User: A phenylalanine sits in a loop of my target, wedged in sequence between lysines and an arginine. The protein is a RelE/ParE family toxin of a type II toxin-antitoxin system from Chloracidobacterium sp., and the binder is a nanobody.

Target: MKARFHRLERLELKSAVEYYNREEPGLGDIFGRIVREATSELRAEPQRWPVFEGRIRRYFLKKFRYVLLYAESQGSILVVAVMHSSRKPGYWKDRVD

Starting nanobody: QVQLVESGGGLVQAGGSLRLSCAASGRTDSIFAIGWFRQAPGKEREFVAAIIWDSGTTYYADSVKGRFTISRDNAKNTVYLQMNSLKPEDTAVYYCAAVLKLPIGLRRLSAYDYWGQGTQVTVSS

The predicted pose of the binder on its target:
Amino acid sequence: MKARFHRLERLELKSAVEYYNREEPGLGDIFGRIVREATSELRAEPQRWPVFEGRIRRYFLKKFRYVLLYAESQGSILVVAVMHSSRKPGYWKDRVD
Amino acid sequence: QVQLVESGGGLVQAGGSLRLSCAASGRTDSIFAIGWFRQAPGKEREFVAAIIWDSGTTYYADSVKGRFTISRDNAKNTVYLQMNSLKPEDTAVYYCAAVLKLPIGLRRLSAYDYWGQGTQVTVSS
């Protein structure tokens, strides 16, 4: 299944990668790779993880305290957010069509 | 769920070398990173070095770069801190720490969930 990414999710990913790279060189690159690996799992098994709210499902990243929020739409996956697990849910609701 | 035991501390003359060990047990397959921290009397605990468990990628505090080497023995679930060219300012209690799921940066104390009891290193002039 193909994956699409919301523009604001792309900015969240970039910000997290930049944060971890500022903390330690190369750490953000590890974060980015783990997000790409998670996205591949979502594409292979889009319904494996439970619905969190509406059509939004949550994938908790391995090794980082972040979550991917995604939905299946029109035969593809839309990744709507990459958020730190401590953030309040709901700020991403305008990203789902 | 993870237990950490440090060993190898002791008294050493300035310019000498010492190797610390951190033996990990329990759910070691879930470890993301092991870090070494140290605390001198009257000072805050500070970052020394860290190693990413699976990749072996290492990070060092500026004050120890070129003198200290962190490494992992894949067969023993043990992390080492080789300390060369020791100085009196390296005198501290050394702690190893582990994180399973990284919340923030690796040099931060609050990133680490599990801590050892510490081992004393004393460097005499």

Advisor: Every structure here is computed, and each change in binding reflects how a model judges that variant's interface, with nothing measured. Numbering runs sequentially along each chain, without an antibody scheme.

User: The first trial is G105N, in the binder's CDR3. The starting design has no reliable placement, so Gly105 has no known partners. Which binds more strongly, variant or original?

Advisor: The original is predicted to, and it stays. The variant also fails to settle on the target, so contacts cannot explain the difference.

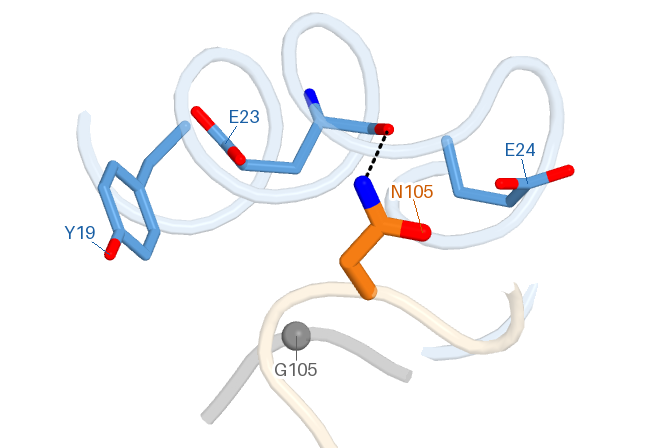
G105N near target Tyr19, Glu23 and Glu24, with the old side chain gray, the new one orange and target residues blue. These views use one predicted model apiece and draw its polar contacts as dashes; some don't hold up in repeat predictions, and the text doesn't count them.

User: Arg107, also in CDR3, has no assignable contacts either. True or false: with R107Y, the binder no longer binds as well.

Advisor: True, it is predicted to bind less well, so the arginine stays. The substitution trades a positive charge for an aromatic ring, but without a trustworthy complex I cannot say why that matters.

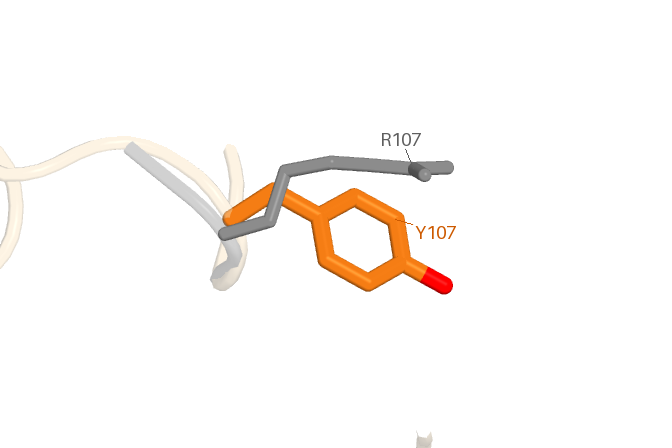
R107Y, with the old binder laid onto the new pose and no target residue close enough to draw.

User: Is L100S an upgrade? Leu100 is another CDR3 residue with no established partners.

Advisor: Yes, a predicted upgrade, and it becomes the best design so far. The nanobody now takes a definite position, with Ser100 just grazing target Lys62 and Lys63. Since the serine contributes so little contact, the likely benefit is that removing bulk lets the loop settle.

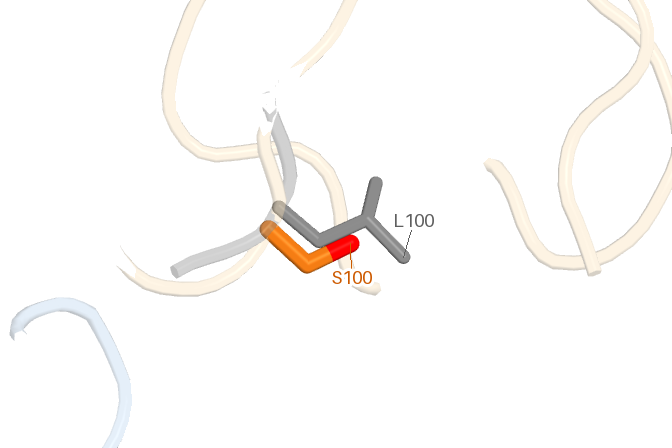
L100S, with no target residue close enough to draw.

User: Consider R107N. In this complex, binder Arg107 lies against target Glu24 and forms a salt bridge with it. Does the substitution raise, lower or preserve binding?

Advisor: It lowers predicted binding sharply, and the model can no longer place the nanobody reliably. Asparagine is short and neutral, so it cannot replace that ion pair. Tyrosine also lacks the charge, which suggests this position wants a long, positive side chain. Arg107 stays.

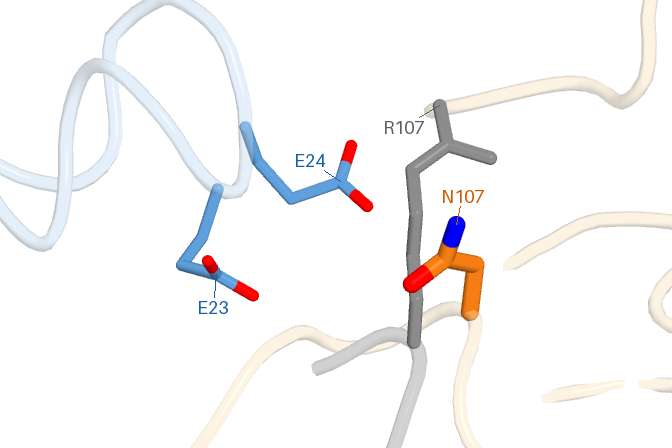
R107N beside target Glu23 and Glu24.

User: Binder Pro103, in CDR3, rests against target Arg65, and its backbone hydrogen-bonds to target His84. How does P103D rank against the best design so far?

Advisor: The variant appears stronger in the prediction and is carried forward. Asp103 still lies against Arg65, hydrogen-bonds to His84 and adds a backbone hydrogen bond to target Tyr20. Elsewhere, binder Asp29 gains a backbone bond to target Lys63, while binder Lys101 loses one to Arg65. A carboxylate plausibly suits this spot between an arginine and a histidine.

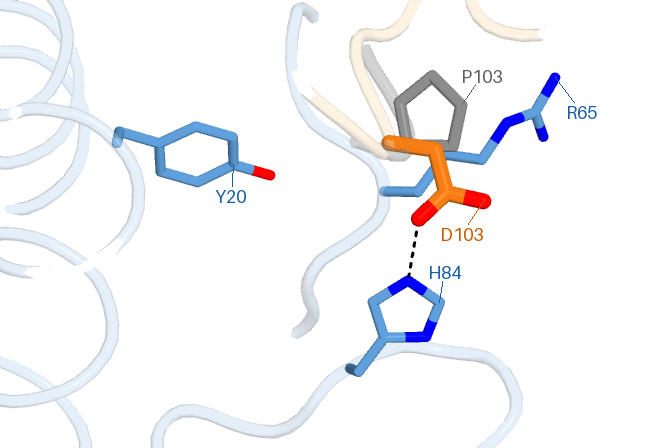
P103D among target Tyr20, Arg65 and His84.

User: Binder Arg108, in CDR3, makes a salt bridge with target Glu23. True or false: R108F weakens binding.

Advisor: False, it is predicted to bind about as well, so the arginine is retained. Phe108 only brushes Glu23, and binder Gly105 loses its backbone hydrogen bond to target Tyr19. This salt bridge seems dispensable, perhaps because water competes for the charges.

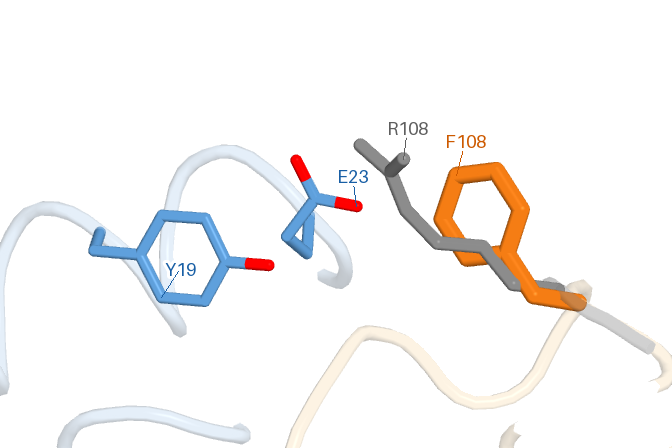
R108F near target Tyr19 and Glu23.

User: Binder Phe32, in CDR1, nestles among target Leu27, Ile30, Lys63 and Phe64, the loop phenylalanine I mentioned. Is F32Y an upgrade?

Advisor: No, a large predicted downgrade, with no dependable placement left. Tyrosine adds only a hydroxyl, but these surroundings are mostly nonpolar. The ring probably fits snugly already, leaving neither room nor a partner for that group. Phe32 stays.

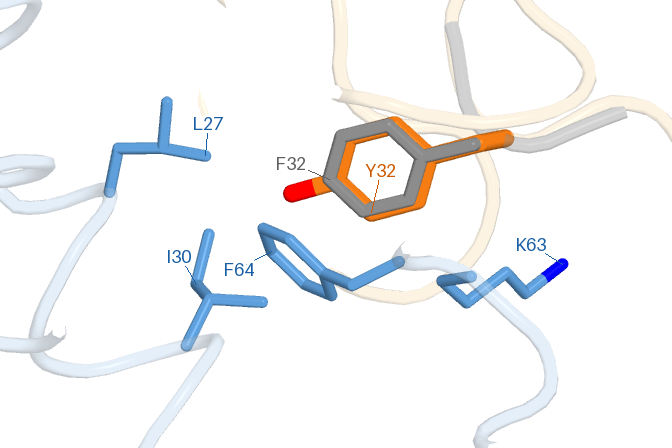
F32Y with target Leu27, Ile30, Lys63 and Phe64.

User: Consider L102I. Binder Leu102, in CDR3, contacts target Tyr20, Leu27 and Phe64, and pairs backbone to backbone with Lys63 and Arg65. What happens to binding?

Advisor: The model expects it to fall, so leucine stays. Ile102 keeps the backbone pairing and the contacts with Leu27 and Phe64, but misses Tyr20. The loop also shifts: binder Gly105 and Leu106 gain bonds to target Glu23 and Glu24 while letting go of Tyr19 and Leu27, and binder Lys101 leaves Phe64. Isoleucine branches closer to the backbone and probably fills this hollow less well.

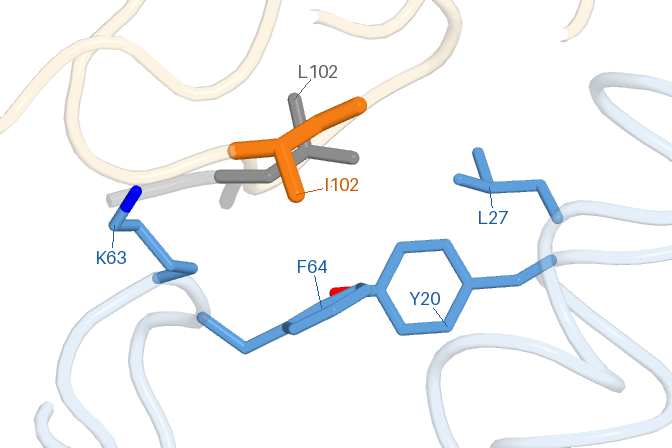
L102I with target Tyr20, Leu27, Lys63 and Phe64.

User: Binder Ser100 only skims target Lys62 and Lys63. Rank S100W against the best design so far.

Advisor: The serine version is predicted to bind more strongly and is kept. Trp100 makes no more of those lysines despite its size, and binder Gly105 loses its bond to target Tyr19. As with leucine, bulk here may disturb the loop without adding useful contact.

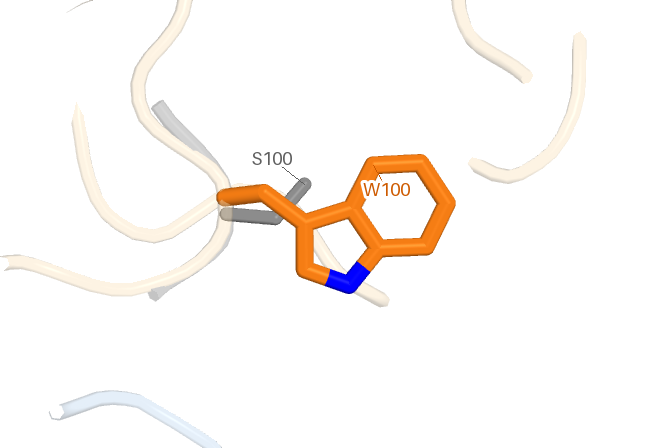
S100W, with no target residue near enough to show.

User: Back to binder Arg108 and its salt bridge with target Glu23. True or false: with R108K, the binder no longer binds as well.

Advisor: False, predicted binding is about the same, and Arg108 remains. Lysine keeps the charge yet hardly reaches Glu23, and the bond from binder Gly105 to target Tyr19 disappears. With phenylalanine tolerated too, neither interaction looks essential.

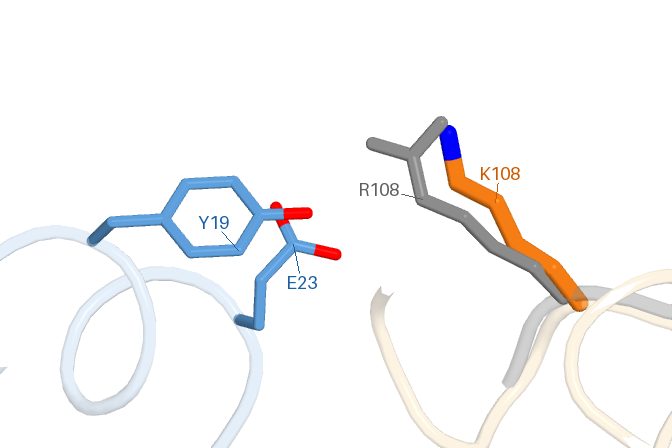
R108K beside target Tyr19 and Glu23.

User: Is D103N an upgrade? Binder Asp103 lies along target Arg65 and hydrogen-bonds to His84 and, through its backbone, Tyr20.

Advisor: No, the prediction is a steep downgrade, so aspartate stays. Asn103 keeps the Arg65 contact but loses the bonds to Tyr20 and His84. The residues are almost the same shape, which points to the negative charge as the useful feature. That also fits aspartate outdoing neutral proline.

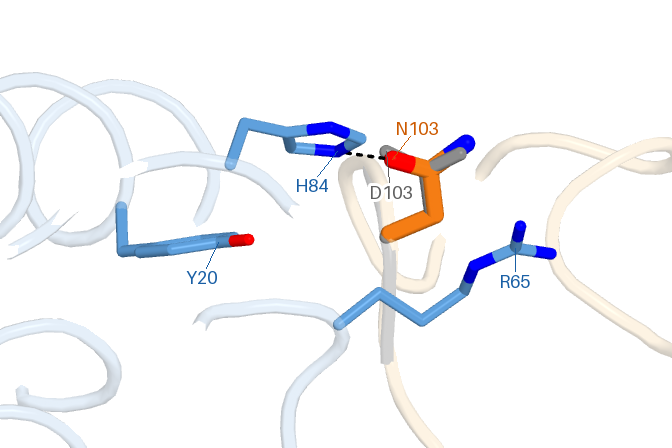
D103N with target Tyr20, Arg65 and His84.

User: Consider S30T, in CDR1, where binder Ser30 is in marginal contact with target Lys63. Does it raise, lower or preserve binding?

Advisor: It preserves predicted binding, and serine is kept. Thr30 makes a backbone hydrogen bond to Lys63, but that brings no clear gain, and the extra methyl group appears to matter little.

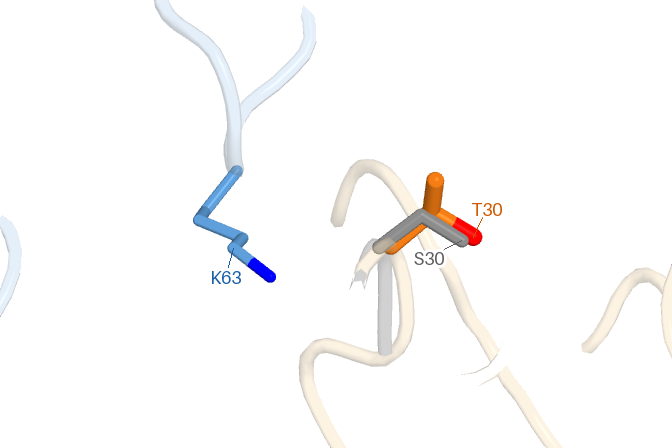
S30T beside target Lys63.

User: Next door, binder Asp29 hydrogen-bonds to target Lys63 through its backbone. Which binds more strongly, D29T or the best design so far?

Advisor: Neither, they look equivalent in the model, so Asp29 stays. Thr29 makes the same bond. A main-chain interaction can survive a change of side chain, and the negative charge seems unnecessary.

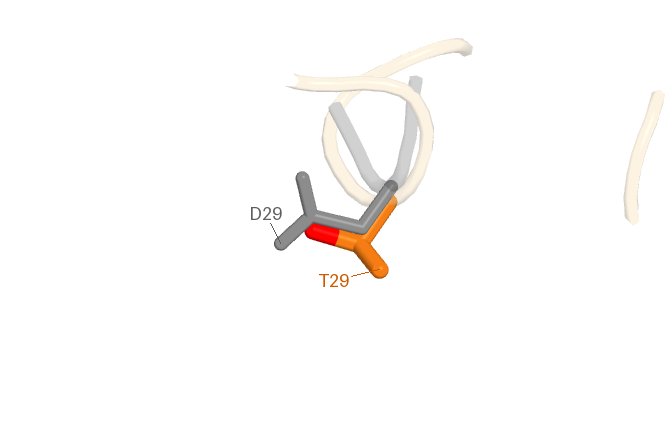
D29T, with no target residue close enough to draw.

User: True or false: S30D, replacing the binder serine that lightly touches target Lys63, makes binding worse.

Advisor: False, it is expected to bind just as well, and Ser30 remains. Like threonine, Asp30 bonds to Lys63 through its backbone. An acid near a lysine sounds attractive, but no salt bridge appears.

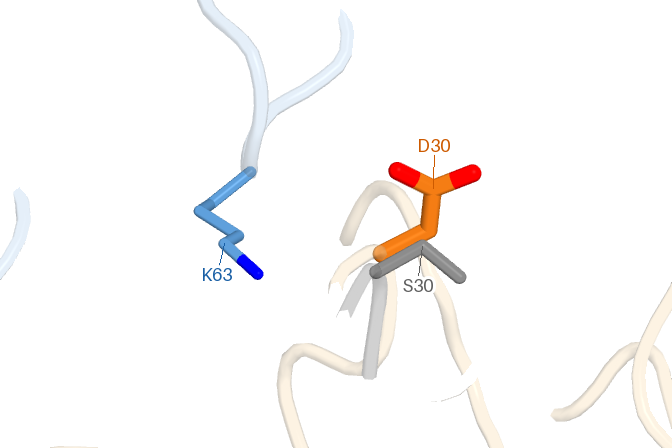
S30D next to target Lys63.

User: Binder Tyr59, in CDR2, lies against target Glu24 and Pro25 and hydrogen-bonds to the Pro25 backbone. Is Y59W an upgrade?

Advisor: Yes, a predicted upgrade, making it the best design so far. Trp59 keeps the Glu24 contact and the hydrogen bond, and now leans on target Leu27 in place of Pro25. Binder Leu106 comes against Glu24, and both it and Arg107 gain backbone bonds to that residue. The larger ring probably reaches the hydrophobic patch while still offering a hydrogen-bond donor.

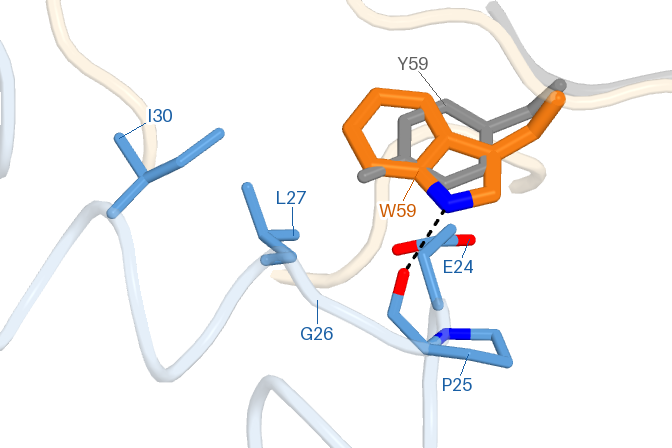
Y59W with target Glu24, Pro25, Gly26, Leu27 and Ile30.

User: Consider D29S on this design, where binder Asp29 still has its backbone bond to target Lys63. What does it do to binding?

Advisor: It leaves predicted binding about level, so aspartate is retained. Ser29 holds the same bond, as threonine did, again suggesting that the main chain does the work here.

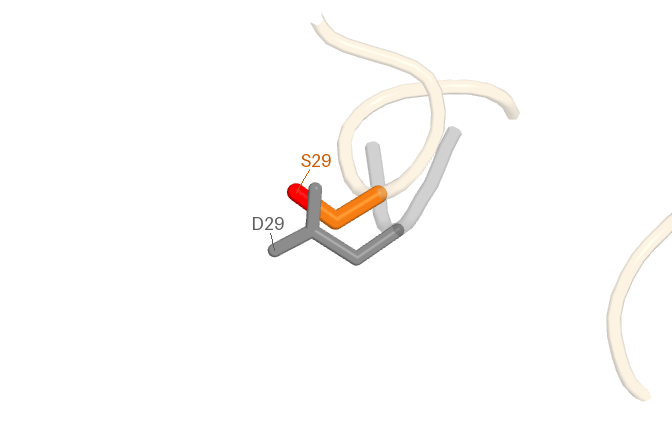
D29S, with no target residue near enough to show.

User: Binder Phe32 remains tucked among target Leu27, Ile30, Lys63 and Phe64. How does F32W rank against the best design so far?

Advisor: The phenylalanine version is predicted to bind more strongly and stays. Trp32 touches Lys63 and Phe64 but loses Leu27 and Ile30. Binder Asp29, Ser30 and Ile31, all bonded to Lys63 through their backbones by now, let go as well. Together with tyrosine, this suggests a pocket too tight for a larger ring.

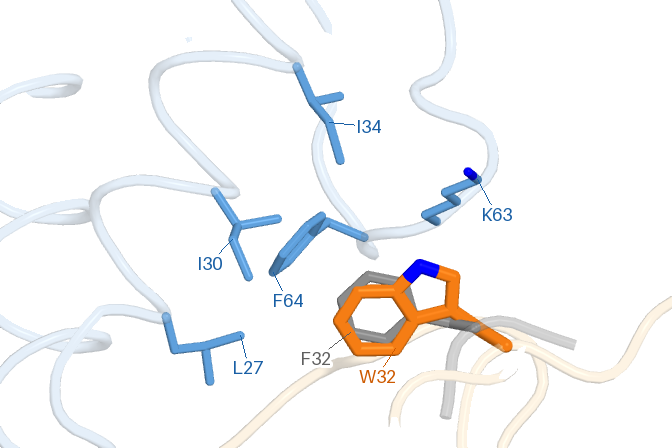
F32W with target Leu27, Ile30, Ile34, Lys63 and Phe64.

User: Binder Ser100 still only grazes target Lys62 and Lys63. True or false: with Trp59 in place, S100W reduces binding.

Advisor: True, it is predicted to bind less well here too, so serine stays. Trp100 again scarcely meets the lysines, and this time binder Ile31 loses its backbone bond to Lys63. The lost bond differs between the two backgrounds, so a general intolerance of bulk is the likelier explanation.

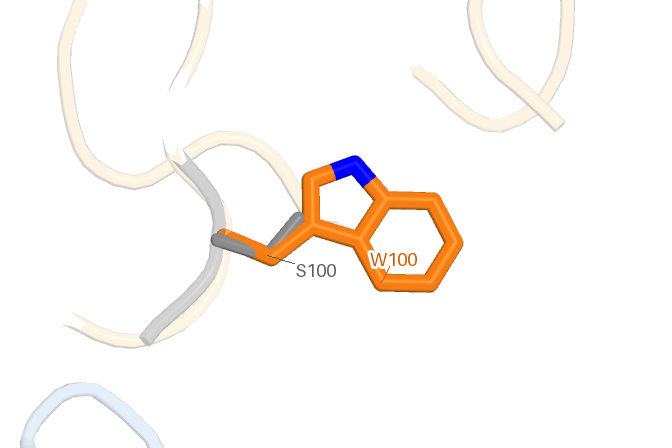
S100W in the design carrying Trp59, with no target residue close enough to draw.

User: Which design comes out best overall?

Advisor: The one carrying Y59W/L100S/P103D. It is predicted to bind far better than the start, although its modelled interface is only moderately confident.

Final design: QVQLVESGGGLVQAGGSLRLSCAASGRTDSIFAIGWFRQAPGKEREFVAAIIWDSGTTWYADSVKGRFTISRDNAKNTVYLQMNSLKPEDTAVYYCAAVSKLDIGLRRLSAYDYWGQGTQVTVSS

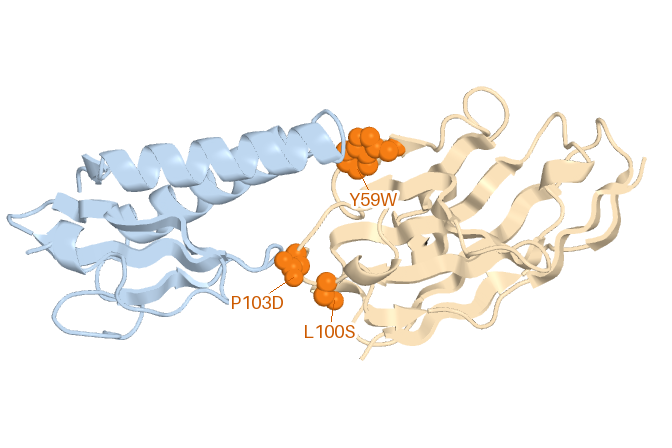
The whole final complex, with the target pale blue, the binder pale orange and side chains that differ from the start as orange spheres.

User: So what does this target want from a binder?

Advisor: The predictions favor closely fitted nonpolar side chains on the patch around target Leu27, Ile30 and Phe64. That means phenylalanine at binder position 32, leucine at 102, which also reaches target Tyr20, and tryptophan at 59, which meets Leu27 and bonds to the Pro25 backbone.

Around that patch, they favor binder Asp103 beside target Arg65 and His84, and binder Arg107 paired with target Glu24. Position 100 does best small. Binder positions 29 and 30, which hold target Lys63 through the backbone, tolerate the small polar residues tried, and 108 can do without its salt bridge.

They argue against a larger ring at 32, isoleucine at 102, bulk at 100, and removing the charge at 103 or 107.